Mutating a nanobody against a Fusarium C2H2-type domain-containing protein

Target sequence: MTGLATYTNAIITLRPSQLQKLKSLGLYYNSPEPAIICIKYGFAINPTHAPRHPGDKHHIPKSARRGLKPLIYSLNLPNPETLPLQPNGSPPHPNLTVYKGSACKHCGLRSISEKVLLAHMKSKHSKDIKLAAQQQTRHWLSDHIQQGLSFQSWSANDIRRSWIIADNNPTVPITPRIRS

Starting nanobody, numbered sequentially rather than by an antibody scheme: EVQLVESGGGLVQAGDSLRLSCTASGRTSSILLMAWFRQAPGKEREFVSVILLSRDAPDYADSVRGRFSISADSAKNTVYLQMNSLKPEDTAVYYCAVAFSFNFDGMPDESEYDHWGQGTQVTVSS

Computed backbone of the complex, before any changes:
Amino acid sequence: MTGLATYTNAIITLRPSQLQKLKSLGLYYNSPEPAIICIKYGFAINPTHAPRHPGDKHHIPKSARRGLKPLIYSLNLPNPETLPLQPNGSPPHPNLTVYKGSACKHCGLRSISEKVLLAHMKSKHSKDIKLAAQQQTRHWLSDHIQQGLSFQSWSANDIRRSWIIADNNPTVPITPRIRS
Amino acid sequence: EVQLVESGGGLVQAGDSLRLSCTASGRTSSILLMAWFRQAPGKEREFVSVILLSRDAPDYADSVRGRFSISADSAKNTVYLQMNSLKPEDTAVYYCAVAFSFNFDGMPDESEYDHWGQGTQVTVSS
Repeated sequence: MTGLATYTNAIITLRPSQLQKLKSLGLYYNSPEPAIICIKYGFAINPTHAPRHPGDKHHIPKSARRGLKPLIYSLNLPNPETLPLQPNGSPPHPNLTVYKGSACKHCGLRSISEKVLLAHMKSKHSKDIKLAAQQQTRHWLSDHIQQGLSFQSWSANDIRRSWIIADNNPTVPITPRIRS
Repeated sequence: EVQLVESGGGLVQAGDSLRLSCTASGRTSSILLMAWFRQAPGKEREFVSVILLSRDAPDYADSVRGRFSISADSAKNTVYLQMNSLKPEDTAVYYCAVAFSFNFDGMPDESEYDHWGQGTQVTVSS
């Protein structure tokens, strides 16, 4: 039995005027995962920073932000780092930034930097690197790293807590036919 | 690997305008941010402007806000810096930089930019 309460935050429905106020400040109230998302930069804002965010990052004057702090605090928002990740293969969230990158095929570690993935391979999968070097495999990186992935996450630059999206970039249909 | 080529620098008079360009080539698909920094003689390199490409979202240093405008042409992998109402204090070498990530509180600091251009000189005479 877990001693910690599993809680469900009630989804608070805002009035249309409150939603319009948020939108005018460049903010989006997300559900069912409760968050205030910065539309401009595409991430869920920590609730403690959210009242200042339109002034700091959107350069909106204080007079236009009156009442924002009590509105945001009334939502009782969780830290975005605690929001449940979306399943891999989810459709793109329209208000979150899309990151392009790769993943380690061995453990699923994701990164937008191949340099980070190479260091990871050397640190955690050195046997596989040594084997590939001994065999002089021409394409060992592609054997261990899945490239060309698209990710989203709730928090800015938080690829460790991300999910792979089905961005469905249709390959331009002009590809040579393979004839059997 | 990414290569960056700046252009558009030159000598102008105070009050004039100038447009810088930076074209990225190579493995550009993972580029998240394209930015301009500048370095005056004897000073540290400082942030000027940045754009988040996927959302077309610009930001600026306070010293240039309202005078400079950054934009991108994704079809050409090119970012532009339109510099209006130039002042002698804007004299510097302007560098293009790209980053694959950003921090919550704004744009990555200088050390987090992954690739840099060679720079282009802008000189504003009084």

All structures and binding outcomes here are computed predictions, not measurements.

Should L32Y be avoided? The binder's Leu32, in CDR1, packs against the target's Tyr99.

Result: Yes, predicted binding drops sharply, and no reliable pose emerges. A tyrosine ring may be too bulky for the space beside Tyr99. The starting design remains the incumbent, the best so far.

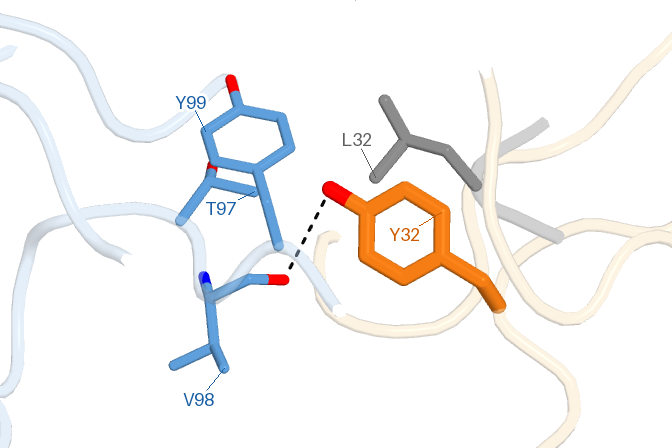
L32Y near target Thr97, Val98 and Tyr99, with the old side chain gray, the new one orange and the target's residues blue. Only one of the repeated predictions is pictured each time, with dashes for its possible hydrogen bonds; the text counts only contacts that most of the models share.

Do R55H, A57M and M107W affect binding? In CDR2, Arg55 hydrogen-bonds to the target's Ile39 backbone and lies against its Tyr41, Gly42 and Asn95, while Ala57 touches target Lys40. CDR3's Met107 has no steady contact.

Result: They seem to: modelled binding is much weaker, with no trustworthy pose. Histidine lacks arginine's reach, a plausible cause, though any of the mutations could contribute.

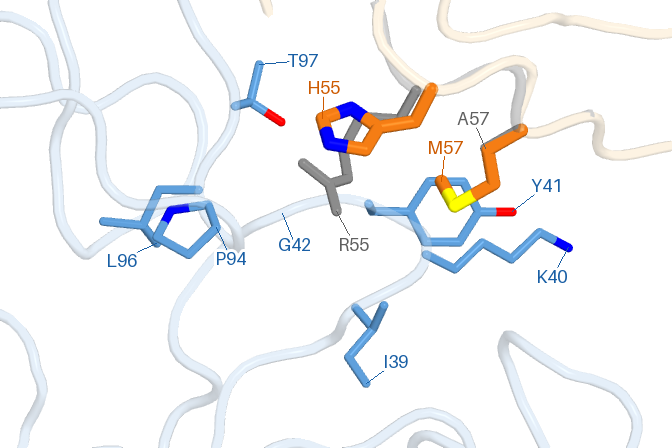
R55H and A57M overlaid on the earlier pose, near target Ile39, Lys40 and Tyr41.

Should we worry about R55L, D59Q and F102Y? Besides Arg55, this variant changes CDR2's Asp59, which hydrogen-bonds to the target's His59, and CDR3's Phe102, which packs on target Phe43 and Ala156 and makes a backbone hydrogen bond to Asn157.

Result: Yes, binding is predicted to worsen greatly, and the complex cannot be placed with confidence. Disturbing both CDR2 polar contacts may be too much.

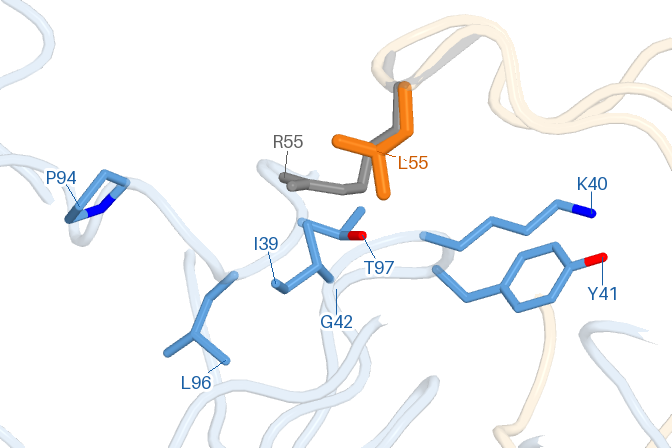
R55L overlaid on the earlier pose, near target Ile39, Tyr41 and Gly42.

Is the variant with S54H, R55L and A57M an improvement or a regression? All lie in CDR2, where Ser54 only grazes target Thr97 and Val98, and Arg55 and Ala57 meet the target's Ile39 loop.

Result: A large predicted regression, without a dependable pose. Leucine cannot donate arginine's hydrogen bond, and the larger neighbours may crowd the loop.

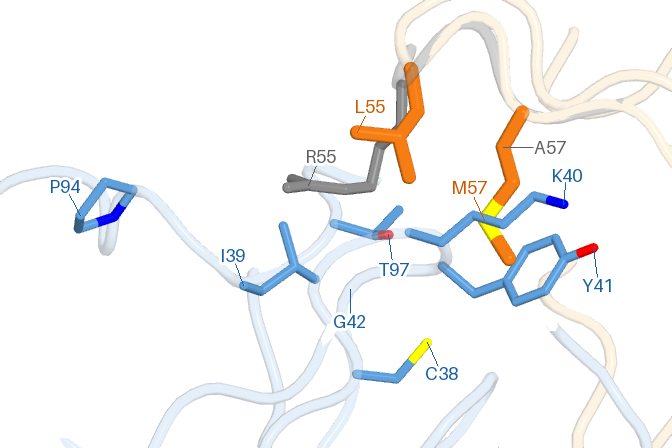
R55L and A57M overlaid on the earlier pose, near target Ile39, Lys40 and Tyr41.

How do L32W, R55I and F100I affect recognition? They replace Leu32 beside target Tyr99, Arg55 on the Ile39 loop, and CDR3's Phe100, which brushes target Ile112.

Result: Predicted recognition suffers badly, and no clear pose forms. Every variant lacking Arg55 has fared this way, though always with other mutations, and an aromatic at binder position 32 was already costly alone.

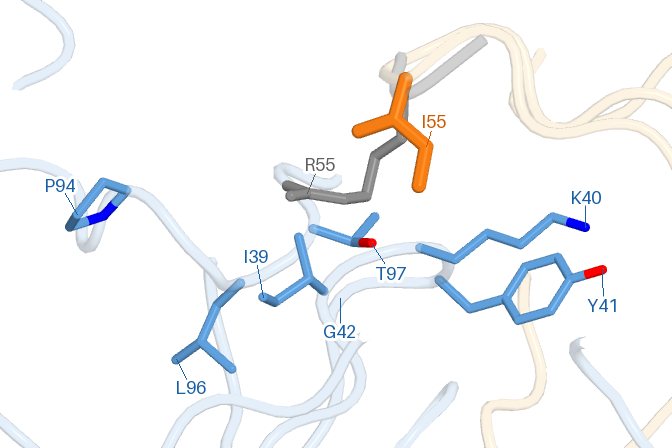
R55I overlaid on the earlier pose, near target Ile39, Tyr41 and Gly42.

Is P58M a gain-of-affinity mutation? CDR2's Pro58 makes a backbone hydrogen bond to target Lys40.

Result: Yes, predicted affinity improves, and this variant becomes the incumbent. Met58 keeps that bond, while Phe102 loses its backbone bond to target Asn157. The contacts don't explain the gain; perhaps removing proline lets the loop relax.

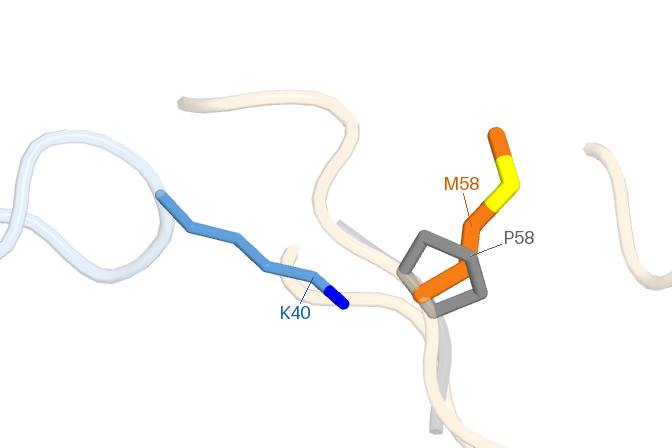
P58M beside target Lys40.

Should R27L, L52Y and M58V be avoided? CDR1's Arg27 forms a salt bridge with target Glu114, CDR2's Leu52 rests on target Tyr41, and Met58 holds the backbone bond to Lys40.

Result: As a set, yes: computed binding falls steeply and the pose becomes uncertain. The missing charge or crowding at Tyr41 could be responsible.

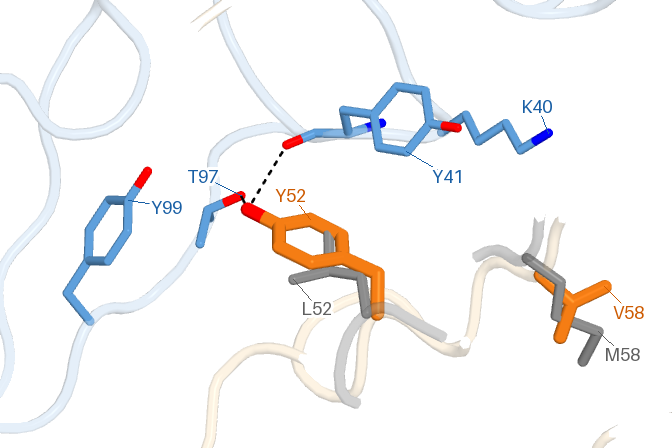
L52Y and M58V near target Lys40, Tyr41, Thr97 and Tyr99.

Do S30G, S54E and F102W change binding? CDR1's Ser30 hydrogen-bonds to the target's Lys100 backbone, Ser54 skims its Thr97 and Val98, and Phe102 now packs on its Ala156.

Result: They seem to: predicted binding improves greatly, and all three join Met58 in the incumbent. Gly30 hardly touches Lys100, but Glu54 packs on Val98 and hydrogen-bonds to its backbone. Trp102 lies against Tyr41, Ala156 and Asn157, hydrogen-bonds to Tyr99 and restores the backbone bond to Asn157. The binder's Phe104 also gains target His53 and Lys57. Tryptophan's broad ring and NH donor probably suit this tyrosine-lined patch, though the credit cannot be divided.

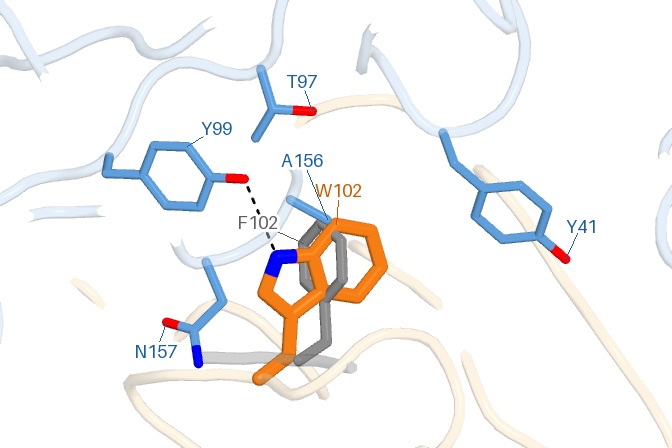
F102W among target Tyr41, Tyr99, Ala156 and Asn157.

Is D59W cause for worry? It replaces the binder's Asp59, hydrogen-bond partner of the target's His59.

Result: Yes, binding is expected to be far worse, and no credible pose remains. Tryptophan likely puts bulk where the histidine favors a small hydrogen-bond acceptor.

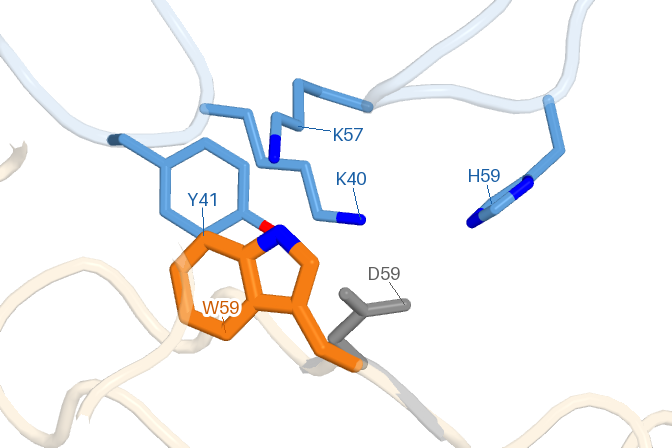
D59W overlaid on the earlier pose, near target Lys40, Tyr41, Lys57 and His59.

Do D59N, W102L and F104V make an improvement or a regression? Asp59 bonds to target His59, Trp102 spans the patch from Tyr41 to Asn157, and CDR3's Phe104 packs on target Tyr41, Phe43, His53 and Lys57.

Result: A severe predicted regression, with the pose unresolved. Shrinking both aromatics probably leaves gaps, and losing the aspartate's charge may add to the cost.

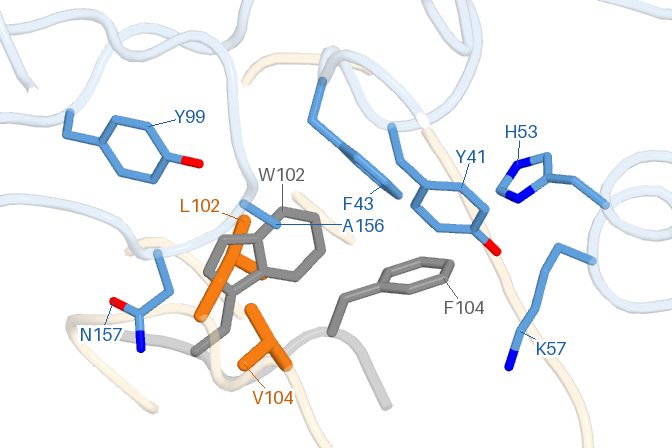
F104V and W102L overlaid on the earlier pose, near target Tyr41, Phe43 and Tyr99.

What does S101L do to recognition? CDR3's Ser101 lightly touches target Ile112 and Asn157.

Result: Modelled recognition suffers heavily. Leu101 packs on both residues, but neighbouring Trp102 loses its hydrogen bond to Tyr99 and its packing on Ala156 and Asn157. The leucine appears to win its contacts by displacing a more valuable side chain.

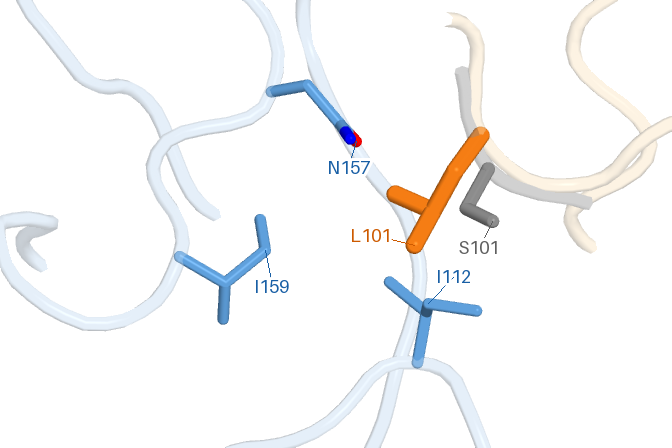
S101L near target Ile112, Asn157 and Ile159.

Do G30L, F100T and F104I raise affinity? Gly30 and Phe100 only graze target Lys100 and Ile112, respectively, while Phe104 sits against Tyr41, Phe43, His53 and Lys57.

Result: No, predicted affinity is much lower. Leu30 packs on Ile112, Thr100 brushes Ile112 and Asn157, and Ile104 meets Phe43 and Ala156 with a backbone bond to Lys57. Trp102, however, loses its hold on Tyr99 and Asn157, which may be the main cost.

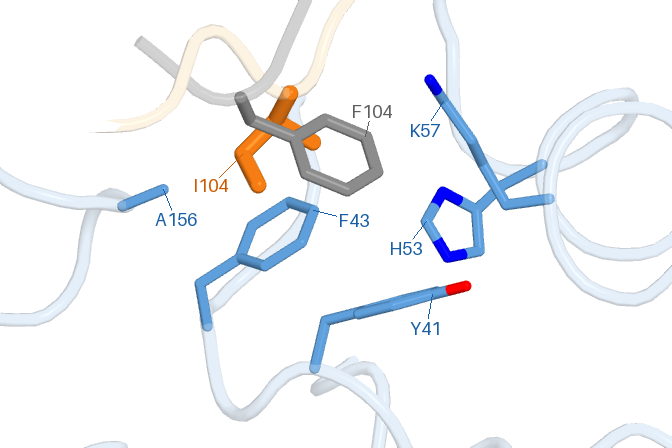
F104I near target Tyr41, Phe43, Lys57 and Ala156.

Should S101Q be avoided? This puts a long polar side chain where Ser101 skims target Ile112 and Asn157.

Result: Yes, predicted binding drops. Gln101 packs on Asn157 while Trp102 stops doing so. Phe100 settles on Ile112, and Phe104 trades His53 and Lys57 for Ala156. Both larger residues tried here disturb Trp102, suggesting that this position needs to stay small.

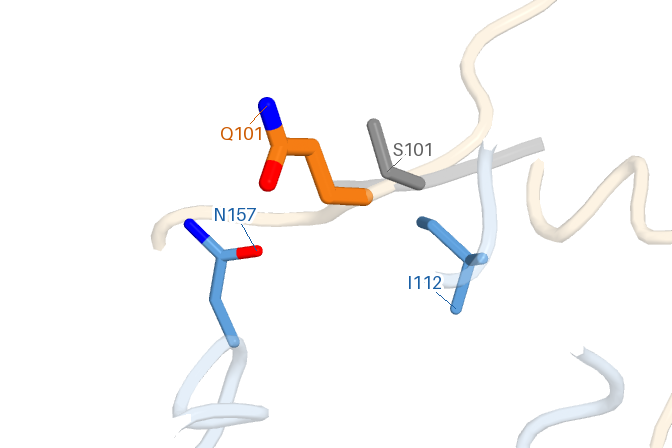
S101Q near target Ile112 and Asn157.

Do M58T, F104I and P108S affect binding? Met58 bonds through its backbone to target Lys40, Phe104 covers Tyr41, Phe43, His53 and Lys57, and CDR3's Pro108 has no lasting contact.

Result: They seem to: computed binding improves, and all three enter the incumbent. Thr58 keeps the Lys40 bond and Ser108 stays clear of the target. Ile104 packs on Tyr41, Phe43 and Lys57, adding a backbone bond to Lys57. Trp102 gains Phe43 but loses its backbone bond to Asn157, and Arg55 loses a bond to the target's Leu96 backbone. Ile104 also appeared in a losing variant, so its value may depend on Trp102 staying seated.

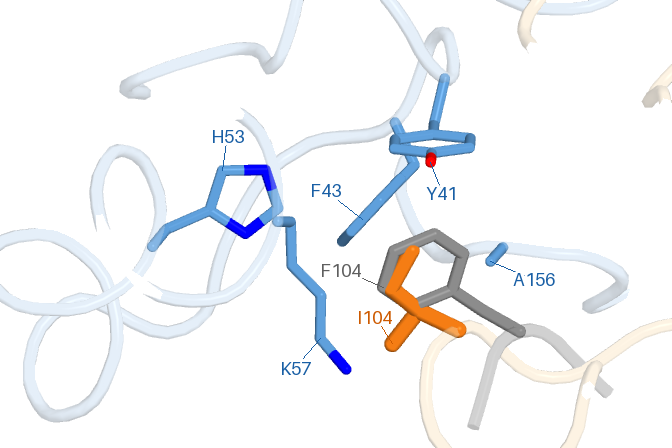
F104I near target Tyr41, Phe43, His53 and Lys57.

Should R27S, A57G and I104L worry us? Arg27 now barely reaches target Glu114, Ala57 packs on target Lys40 and Tyr41, and Ile104 contacts Tyr41, Phe43 and Lys57.

Result: Yes, binding is predicted to worsen sharply. Ser27 makes no steady contact, Gly57 scarcely touches its partners, and Leu104 keeps the packing but not the Lys57 backbone bond. These losses plausibly add up, even though Trp102 regains its backbone bond to Asn157.

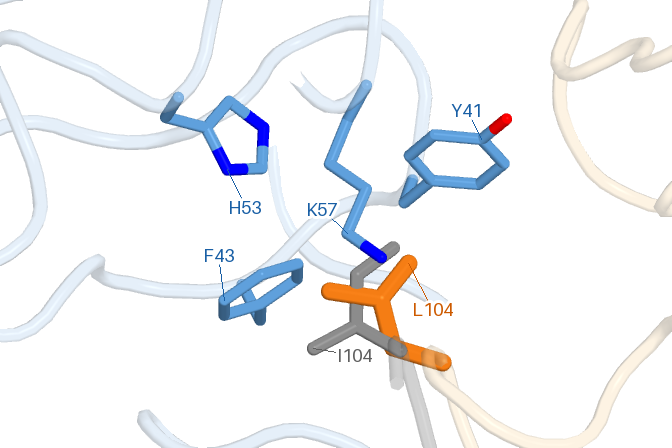
I104L near target Tyr41, Phe43, His53 and Lys57.

Are E54D, F100W and W102V an improvement or a regression? Glu54 packs on target Thr97 and Val98 and bonds to the Val98 backbone, and Phe100 grazes Ile112 and Asn157. Trp102 contacts Tyr41, Phe43, Ala156 and Asn157 and bonds to Tyr99.

Result: A predicted regression. Asp54 keeps the hydrogen bond and the Thr97 packing, Trp100 merely brushes Ile112, and Val102 packs only on Tyr99. Valine's inability to fill the tryptophan's space is the likeliest cause.

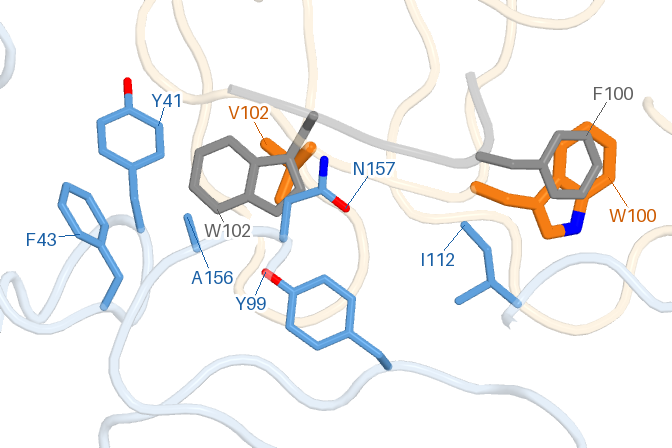
W102V and F100W near target Tyr41, Phe43, Tyr99 and Ile112.

How does D59G affect recognition? It removes the binder side chain that hydrogen-bonds to target His59.

Result: Predicted recognition suffers greatly. Gly59 has no steady contact, Arg55 swaps a bond to the target's Pro94 backbone for one to Leu96, and Trp102 regains its backbone bond to Asn157. Since glycine adds no bulk, the aspartate itself appears to matter.

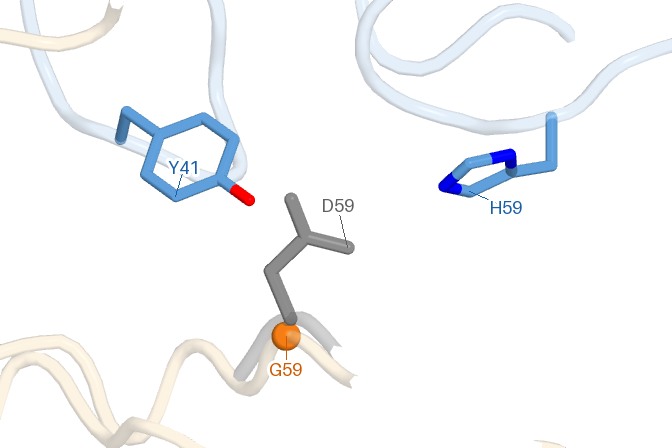
D59G near target Tyr41 and His59.

The best design overall carries S30G, S54E, P58T, F102W, F104I and P108S. It is predicted to bind far better than the start, with a confidently modelled interface.

Final sequence: EVQLVESGGGLVQAGDSLRLSCTASGRTSGILLMAWFRQAPGKEREFVSVILLERDATDYADSVRGRFSISADSAKNTVYLQMNSLKPEDTAVYYCAVAFSWNIDGMSDESEYDHWGQGTQVTVSS

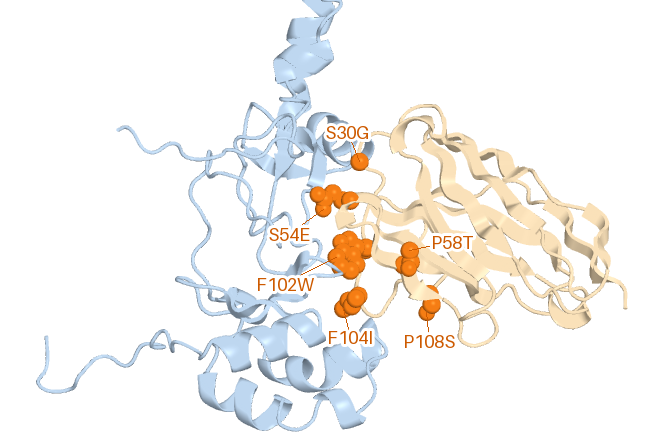
The final complex, with the target pale blue, the binder pale orange and side chains that differ from the start as orange spheres.

For this target, the predictions favor a polar CDR2 and a hydrophobic CDR3 meeting around its Tyr41. In CDR2, they favor a long donor, Arg55, for the target's Ile39 and Pro94 backbones, an acceptor such as Glu54 for its Val98 backbone, and Asp59 for its His59, which framework Arg65 also engages. Leu52 and Ala57 supply compact packing, while position 58 binds through its backbone and accepts methionine or threonine.

In CDR3, they favor a large aromatic donor, Trp102, reaching target Tyr41, Phe43 and Tyr99, with a hydrophobic Ile104 alongside. Asp105 forms a salt bridge with target Lys57, and Met107 packs on Tyr41. In CDR1, a modest aliphatic Leu32 suits Tyr99.

Single mutations argue against tyrosine at binder position 32, larger residues at 101 and removing Asp59. Combined mutations suggest, less firmly, keeping Arg55 and not shrinking Trp102. Above all, the predictions discourage adding a contact at the expense of the tryptophan's fit.